Mutations in a Minibinder Facing a MarR Family Transcriptional Regulator

The target is a winged helix-turn-helix transcriptional regulator of the MarR family, from Sphingobacteriaceae; the sequence shown may be one domain of it. Proteins of this family bind DNA and control genes in bacteria.

The site on the target combines helices and loops. Its helices offer His22, Phe25, Arg28, Lys29, Asp32, Ile33, Thr36 and Lys37, then His48, Ser49 and Tyr50, and further along Asn77, Arg80, Thr81 and Glu84. Loop residues Asn41, Gly44, Ile46 and Lys47 complete it. The surface is rich in positive charge, with a few nonpolar and acidic spots.

The binder is a 79-residue minibinder that meets this site with its helices 2, 3 and 4. Every structure and every binding outcome here is computed, not measured. Each variant starts from the running best and replaces it only if predicted to bind better.

Target sequence: MEKTLDERLFEFEKKHENNWQHLIFSLRKHMDIWTTKNVNNPSGKIKHSYLPVLFGVRINGSTATQIAKRSVVIKQNISRTIKELENIGLITSRANKKDKRSERLDLTPEAKKFVLDAHLKVEQLQRDYKSLVGEKDLEVATNVLLKLIAYHESLNESNDKTDDEI
Starting binder sequence: GREEVARLLDQIRALVAEGDPGNDDEIFRLQDAALDELAPTLSPETLAIVDVLIHQAANAQNMSEFDELVDDVFDYVDQ

1. Q: Is D51R/A58T, in helix 3 of the binder, predicted to hurt binding?
A: Yes, it hurts predicted binding badly, and the starting design remains the running best. Asp51 begins with an H-bond to the backbone of the target's His48, while Ala58 only grazes the target's Lys75. With both mutations, the model no longer places either residue reliably, so no new contacts can be read. A likely reason is charge: arginine brings a positive group to a part of the target that already holds Lys47. The two mutations are not separated.

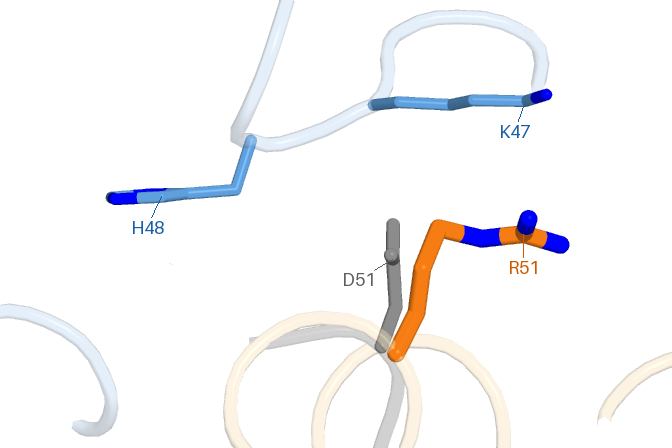
Close-up of D51R near the target's Lys47 and His48, with the old side chain gray, the new one orange and the target's residues blue. Only one of the repeated predictions is pictured each time, with dashes for its possible hydrogen bonds; some don't hold up in repeat predictions, and the text doesn't count them.

2. Q: What verdict would you give I49V/H55D, both in helix 3, for binding the target?
A: Favourable; predicted binding goes up by a large margin, and both mutations carry forward in the new running best. Val49 keeps the contacts Ile49 had with the target's Ile33 and Lys37. His55 only lies against His48 and Ser49 of the target; Asp55 still does so, and adds H-bonds to His48 and to the backbone of Ser49. Elsewhere, the binder's Asp24 gains contact with Gln76 and its Glu68 an H-bond to His22. The new H-bonds plausibly help, though the pair is only seen together.

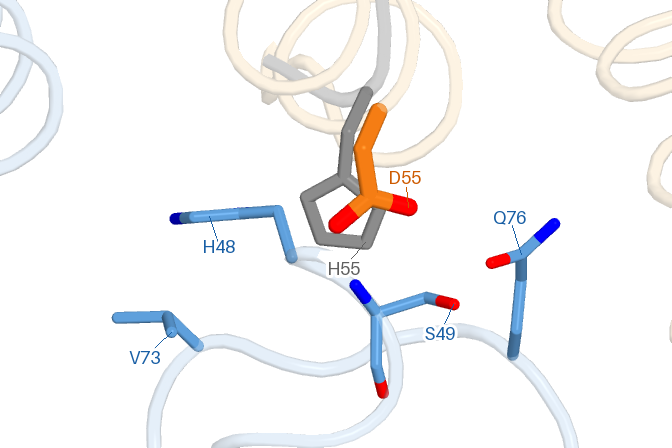
Close-up of H55D with the target's His48, Ser49, Val73 and Gln76.

3. Q: Estimate whether Q56N/L69F, in helices 3 and 4, improves, impairs or maintains binding.
A: Likely impairs, and by a large margin in the prediction; the running best stays. Gln56 lies along the target's Lys29 and H-bonds to its Asp32. Asn56 keeps the H-bond but loses Lys29, perhaps because its side chain is shorter. Phe69 touches Phe25 and Lys29 of the target just as Leu69 does. The binder's Glu68 also loses its H-bond to His22. These losses look small beside so large a drop, so the contacts explain it only in part.

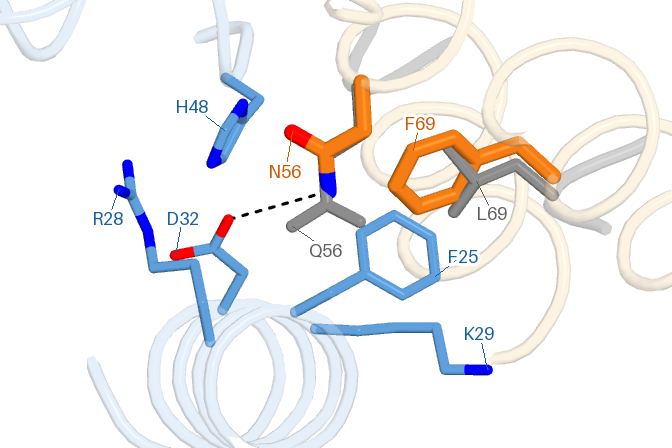
Close-up of Q56N and L69F with the target's Phe25, Arg28, Lys29, Asp32 and His48.

4. Q: Does R29Y/D72P, in helices 2 and 4, hurt the binder's predicted binding?
A: Yes, it hurts predicted binding severely, and the running best is unchanged. Position 29 has only slight contact with the target's Arg80, before and after. Asp72 forms a salt bridge with the target's Lys29, and Pro72 has no lasting contact at all. Losing that charge pair is a reasonable explanation, since proline has no charge to offer. Elsewhere, the binder's Asn59 gains contact with Lys75, while its Asp24 loses Gln76.

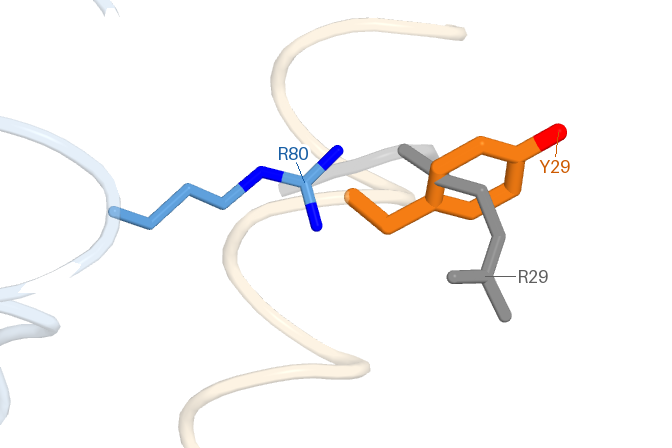
Close-up of R29Y beside the target's Arg80.

5. Q: What verdict would you give V49Y/A60P, in helix 3 and the loop after it?
A: Unfavourable; predicted binding goes down, and the running best stays. Tyr49 keeps Val49's contacts with the target's Ile33 and Lys37 and adds Thr36. Ala60 has a slight contact with Lys75 that Pro60 loses. Farther off, the binder's Val52 gains Ile33 and its Asn62 gains Phe25, but Asn59 loses its H-bond to the backbone of Lys75, Glu68 loses Phe25 and Leu69 loses Lys29. Perhaps the bulk of tyrosine gains contact locally at the expense of the rest, though A60P may contribute.

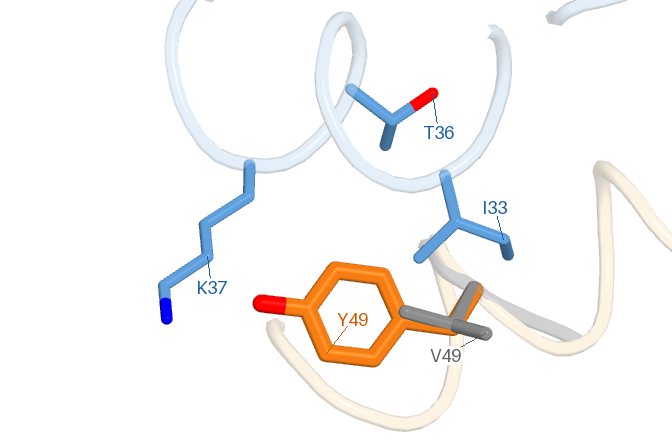
Close-up of V49Y with the target's Ile33, Thr36 and Lys37.

6. Q: Estimate whether D24Y/N59W, in helices 2 and 3, improves, impairs or maintains binding.
A: Likely impairs; the predicted result is worse, and the running best holds. Asp24 touches the target's Gln76 and H-bonds to the backbone of Asn77, whereas Tyr24 rests on Ile74. Asn59 H-bonds to the backbone of Lys75, whereas Trp59 settles on Val72 and Val73. The binder's Asp51 gains contact with His48, but its Glu68 loses both His22 and Phe25. It seems that the new nonpolar contacts do not repay the lost H-bonds.

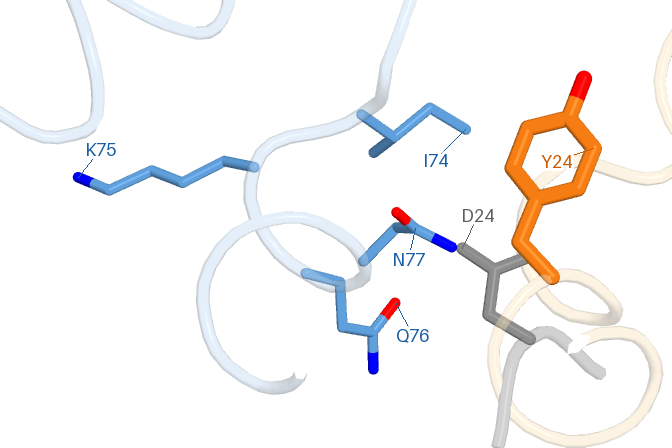
Close-up of D24Y with the target's Ile74, Lys75, Gln76 and Asn77.

7. Q: Is D25E/E65L, in helices 2 and 4, predicted to hurt binding?
A: Yes, it hurts predicted binding, and the running best stays in place. Asp25 has little contact with the target's Arg80, and the longer Glu25 lies firmly against it. Leu65 touches Phe25 as Glu65 does. The binder's Phe28 even gains Ser49. The damage appears at its Glu68, which loses Phe25 and its salt bridge with Lys29. That lost charge pair may explain the decline, but which mutation causes it is unclear.

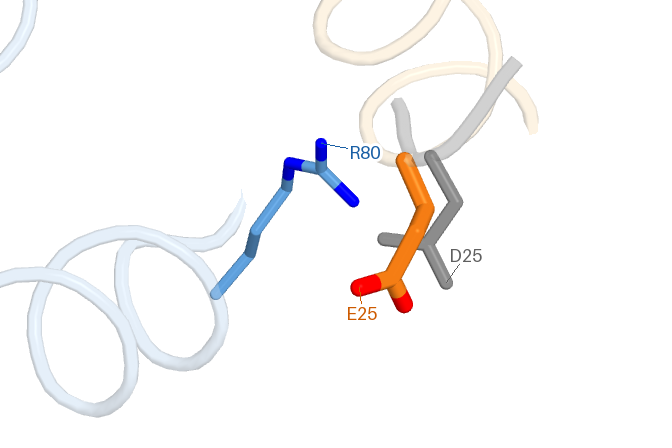
Close-up of D25E beside the target's Arg80.

8. Q: What verdict would you give V52Y/Q56K, both in helix 3?
A: Unfavourable; predicted binding goes down a great deal, and the running best is kept. Val52 sits against the target's Asp32, Thr36 and His48. Tyr52 gives up Thr36 but reaches Lys29 and Ile33 and H-bonds to Asp32. Gln56 loses its contact with Lys29 and its H-bond to Asp32, and Lys56 makes only faint contacts with Phe25, Arg28 and Asp32. The binder's Glu45 gains Lys37, while its Asp24 loses Gln76 and its Leu53 loses Lys29. A lysine near the target's Arg28 and Lys29 probably suffers from like charge.

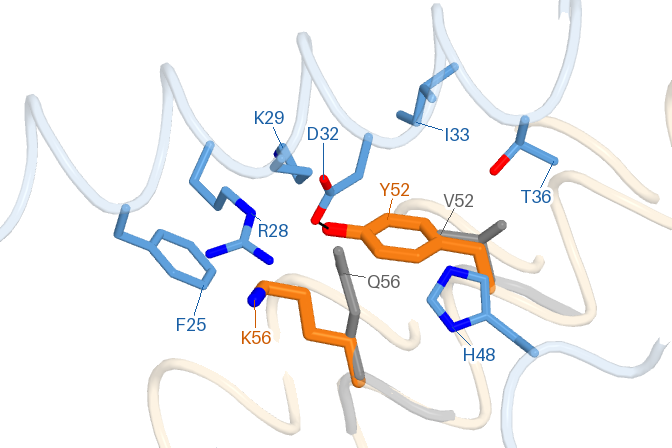
Close-up of V52Y and Q56K with the target's Phe25, Arg28, Lys29, Asp32, Ile33, Thr36 and His48.

9. Q: Estimate whether D24Y/V52R, in helices 2 and 3, improves, impairs or maintains binding.
A: Likely impairs, with a large predicted loss, so the running best stands. Asp24 starts with its contact to the target's Gln76 and its H-bond to the backbone of Asn77; Val52 starts against Asp32, Thr36 and His48. Neither new residue is placed dependably by the model, so their contacts remain unknown. A long, charged arginine may simply suit Val52's place poorly, but the mutations are not told apart.

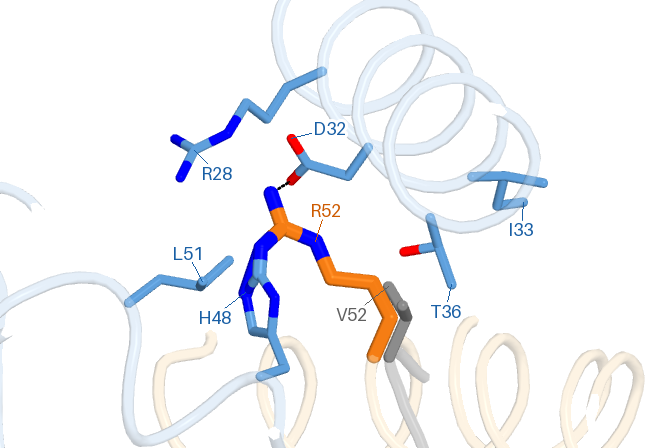
Close-up of V52R with the target's Arg28, Asp32, Ile33, Thr36, His48 and Leu51.

10. Q: Does A48V/E68R, in helices 3 and 4, hurt the binder's predicted binding?
A: Yes, it hurts predicted binding heavily, and the running best remains. Val48 makes fuller contact with the target's Thr36 than Ala48, and the binder's Val52 gains Ile33. Glu68, however, starts with an H-bond to His22, contact with Phe25 and a salt bridge with Lys29, and Arg68 keeps none of them. The likely reason is that arginine carries the same charge as Lys29. The binder's Asp24 also loses Gln76.

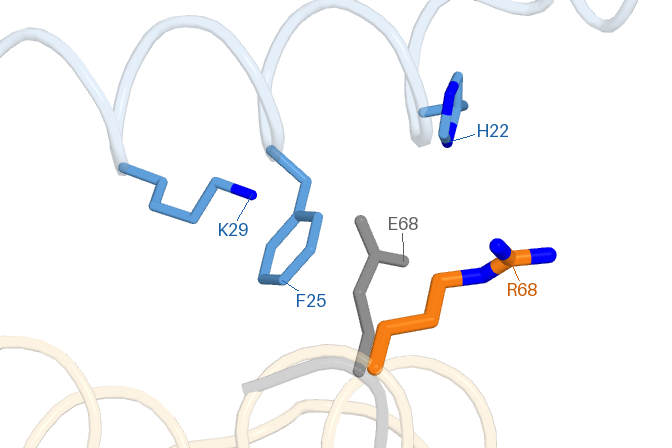
Close-up of E68R with the target's His22, Phe25 and Lys29.

11. Q: What verdict would you give D24S/L69I, in helices 2 and 4?
A: Unfavourable; predicted binding goes down, and the running best stays. Asp24 gives up its contact with the target's Gln76 and its H-bond to the backbone of Asn77, since Ser24 only brushes Asn77. Ile69 keeps Phe25 but loses the Lys29 contact of Leu69. Both positions end with less contact, which fits the decline without showing which matters more.

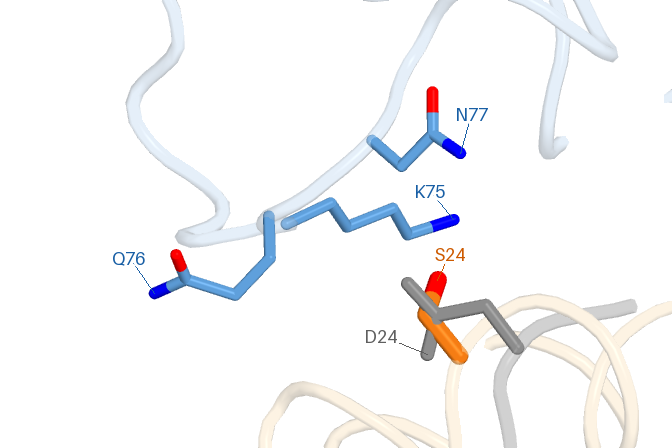
Close-up of D24S with the target's Lys75, Gln76 and Asn77.

12. Q: Estimate whether D55H/E65Y, in helices 3 and 4, improves, impairs or maintains binding.
A: Likely impairs, by a large predicted margin, and the running best keeps Asp55. The first mutation restores the starting residue: His55 still lies against the target's His48 and Ser49, but the H-bonds to His48 and to the backbone of Ser49 disappear. Tyr65 keeps Phe25 and gains contact with His22 and an H-bond to its backbone. The binder's Asn59 gains Lys75, and its Asp24 loses Gln76. The H-bonds lost at position 55 are the likelier cause, as Tyr65 only adds contacts.

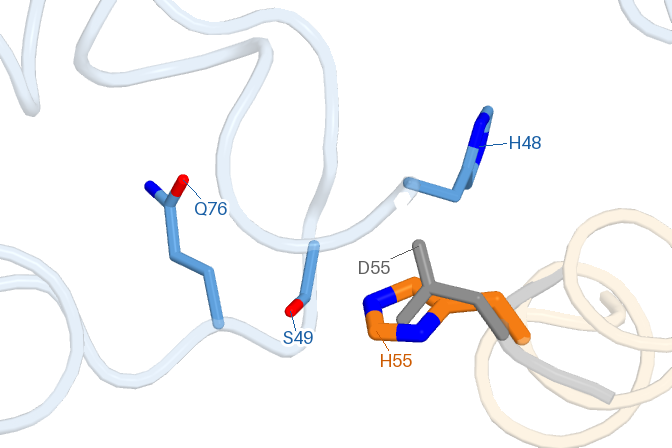
Close-up of D55H with the target's His48, Ser49 and Gln76.

13. Q: Is Q31W/N59D, in helices 2 and 3, predicted to hurt binding?
A: Yes, it hurts predicted binding strongly, and the running best is unchanged. Gln31 H-bonds to the target's Gln76, and Trp31 finds no stable contact. Asn59 H-bonds to the backbone of Lys75, and Asp59 merely lies against that residue. The binder's Asp24 loses Gln76 too. The loss of two H-bonds plausibly drives the result, with no way to divide the blame.

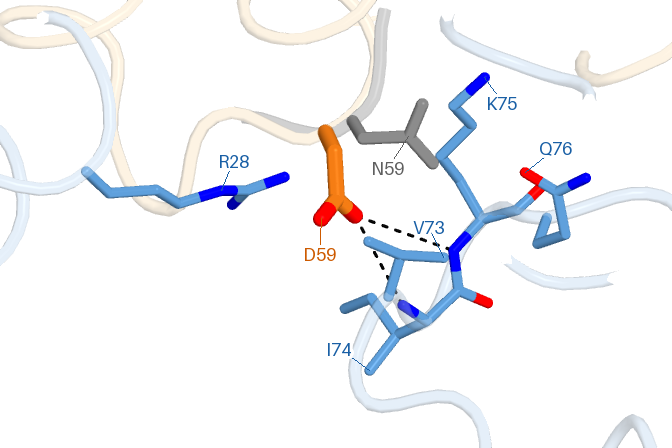
Close-up of N59D with the target's Arg28, Val73, Ile74, Lys75 and Gln76.

14. Q: What verdict would you give E65K/D72E, both in helix 4?
A: Unfavourable; predicted binding goes down sharply, and the running best stays. Lys65 keeps Glu65's contact with the target's Phe25 and adds an H-bond to His22. Glu72 preserves the salt bridge with Lys29. The binder's Asp51 gains contact with His48, but its Asp24 loses Gln76 and its Glu68 loses His22 and Phe25. The contacts at the mutated positions do not explain the drop; extra positive charge on a surface already rich in it may be part of the cause.

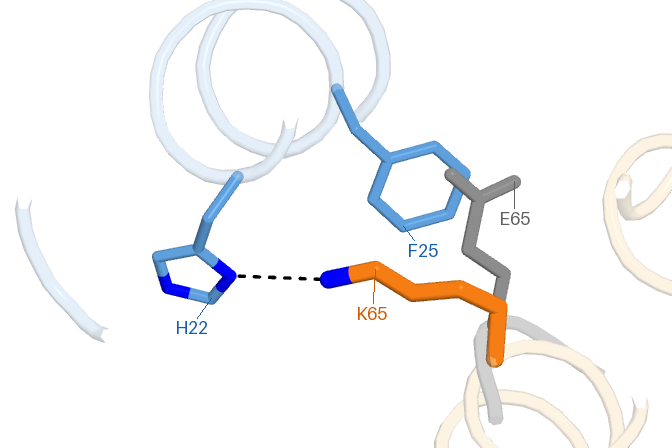
Close-up of E65K with the target's His22 and Phe25.

15. Q: Estimate whether F28R/A48L, in helices 2 and 3, improves, impairs or maintains binding.
A: Likely improves; predicted binding is better, and both mutations join the running best. Phe28 rests on the target's Gln76 and Arg80. Arg28 stays against Arg80, despite the like charge, and adds H-bonds to Ser49 and Thr81 and a salt bridge with Glu84. Leu48 makes only light contact with Thr36, Asn41 and Gly44, where Ala48 lightly meets Thr36 alone. The pairing of Arg28 with Glu84 probably outweighs the nearby like charge, though A48L is not tested apart.

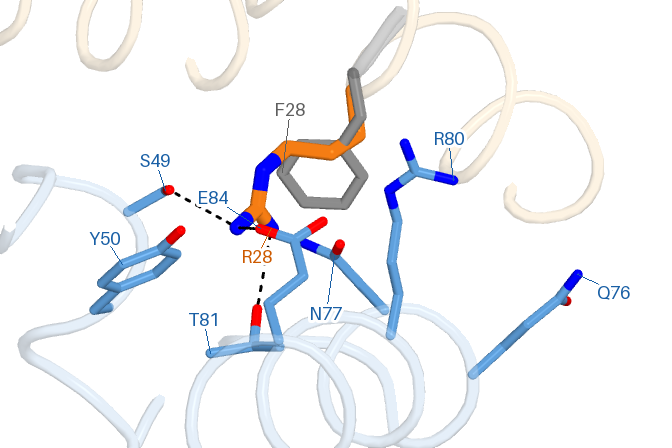
Close-up of F28R with the target's Ser49, Tyr50, Gln76, Asn77, Arg80, Thr81 and Glu84.

16. Q: Does Q56M/E65Y, in helices 3 and 4, hurt the binder's predicted binding?
A: No, predicted binding is essentially unchanged, and the running best stays as it is. Met56 loses Gln56's H-bond to the target's Asp32 but keeps Lys29 and adds Phe25 and Arg28. Tyr65 keeps Phe25 and gains contact with His22 plus an H-bond to its backbone. New contacts may roughly offset the lost H-bond.

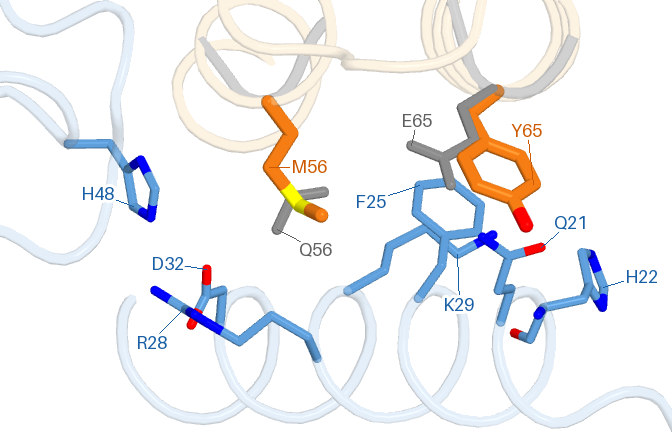
Close-up of Q56M and E65Y with the target's Gln21, His22, Phe25, Arg28, Lys29, Asp32 and His48.

The overall best is therefore the starting design with I49V, H55D, F28R and A48L, predicted to bind far better than the start.

Final binder sequence: GREEVARLLDQIRALVAEGDPGNDDEIRRLQDAALDELAPTLSPETLLVVDVLIDQAANAQNMSEFDELVDDVFDYVDQ

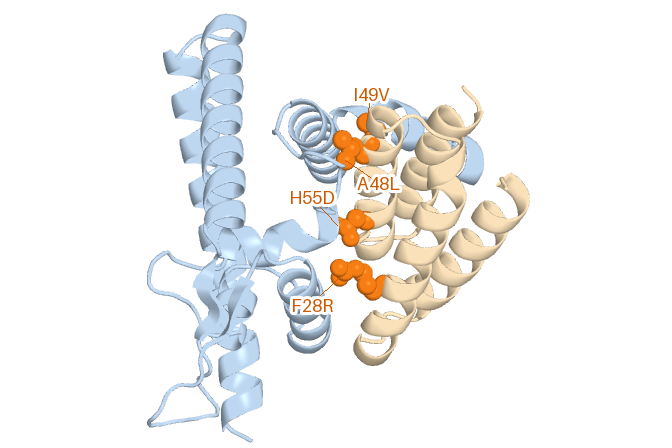
The whole final complex, with the target pale blue, the binder pale orange and the side chains that differ from the start as orange spheres.

What does this target want from a binder? Above all, the predictions favor acidic side chains facing its positive and polar groups. In the final model, the binder's Glu68 and Asp72 pair with Lys29, Asp32 pairs with Lys47 and Arg80, and Asp51 and Asp55 hold the stretch around His48. Asp24 also looks worth keeping, as every variant that replaces it is predicted to be worse, though always alongside a second mutation.

Positive charge needs an acidic partner. Arg28 has one in Glu84 and belongs to a predicted improvement, while the variants with D51R, V52R, Q56K, E65K or E68R all fall far behind. Negative charge is no cure-all either: N59D, beside Lys75, sits in a losing pair, and Asn59 and Gln31 seem better left as H-bonding residues.

Between the charges, the predictions favor modest nonpolar side chains: valine at 49 and 52, and leucine at 69. Larger residues at 49 and 52 appear only in losing variants. Position 56 favors glutamine or perhaps methionine over asparagine or lysine, and position 65 may accept tyrosine as well as glutamate. Because the mutations come in pairs, these remain leanings rather than rules.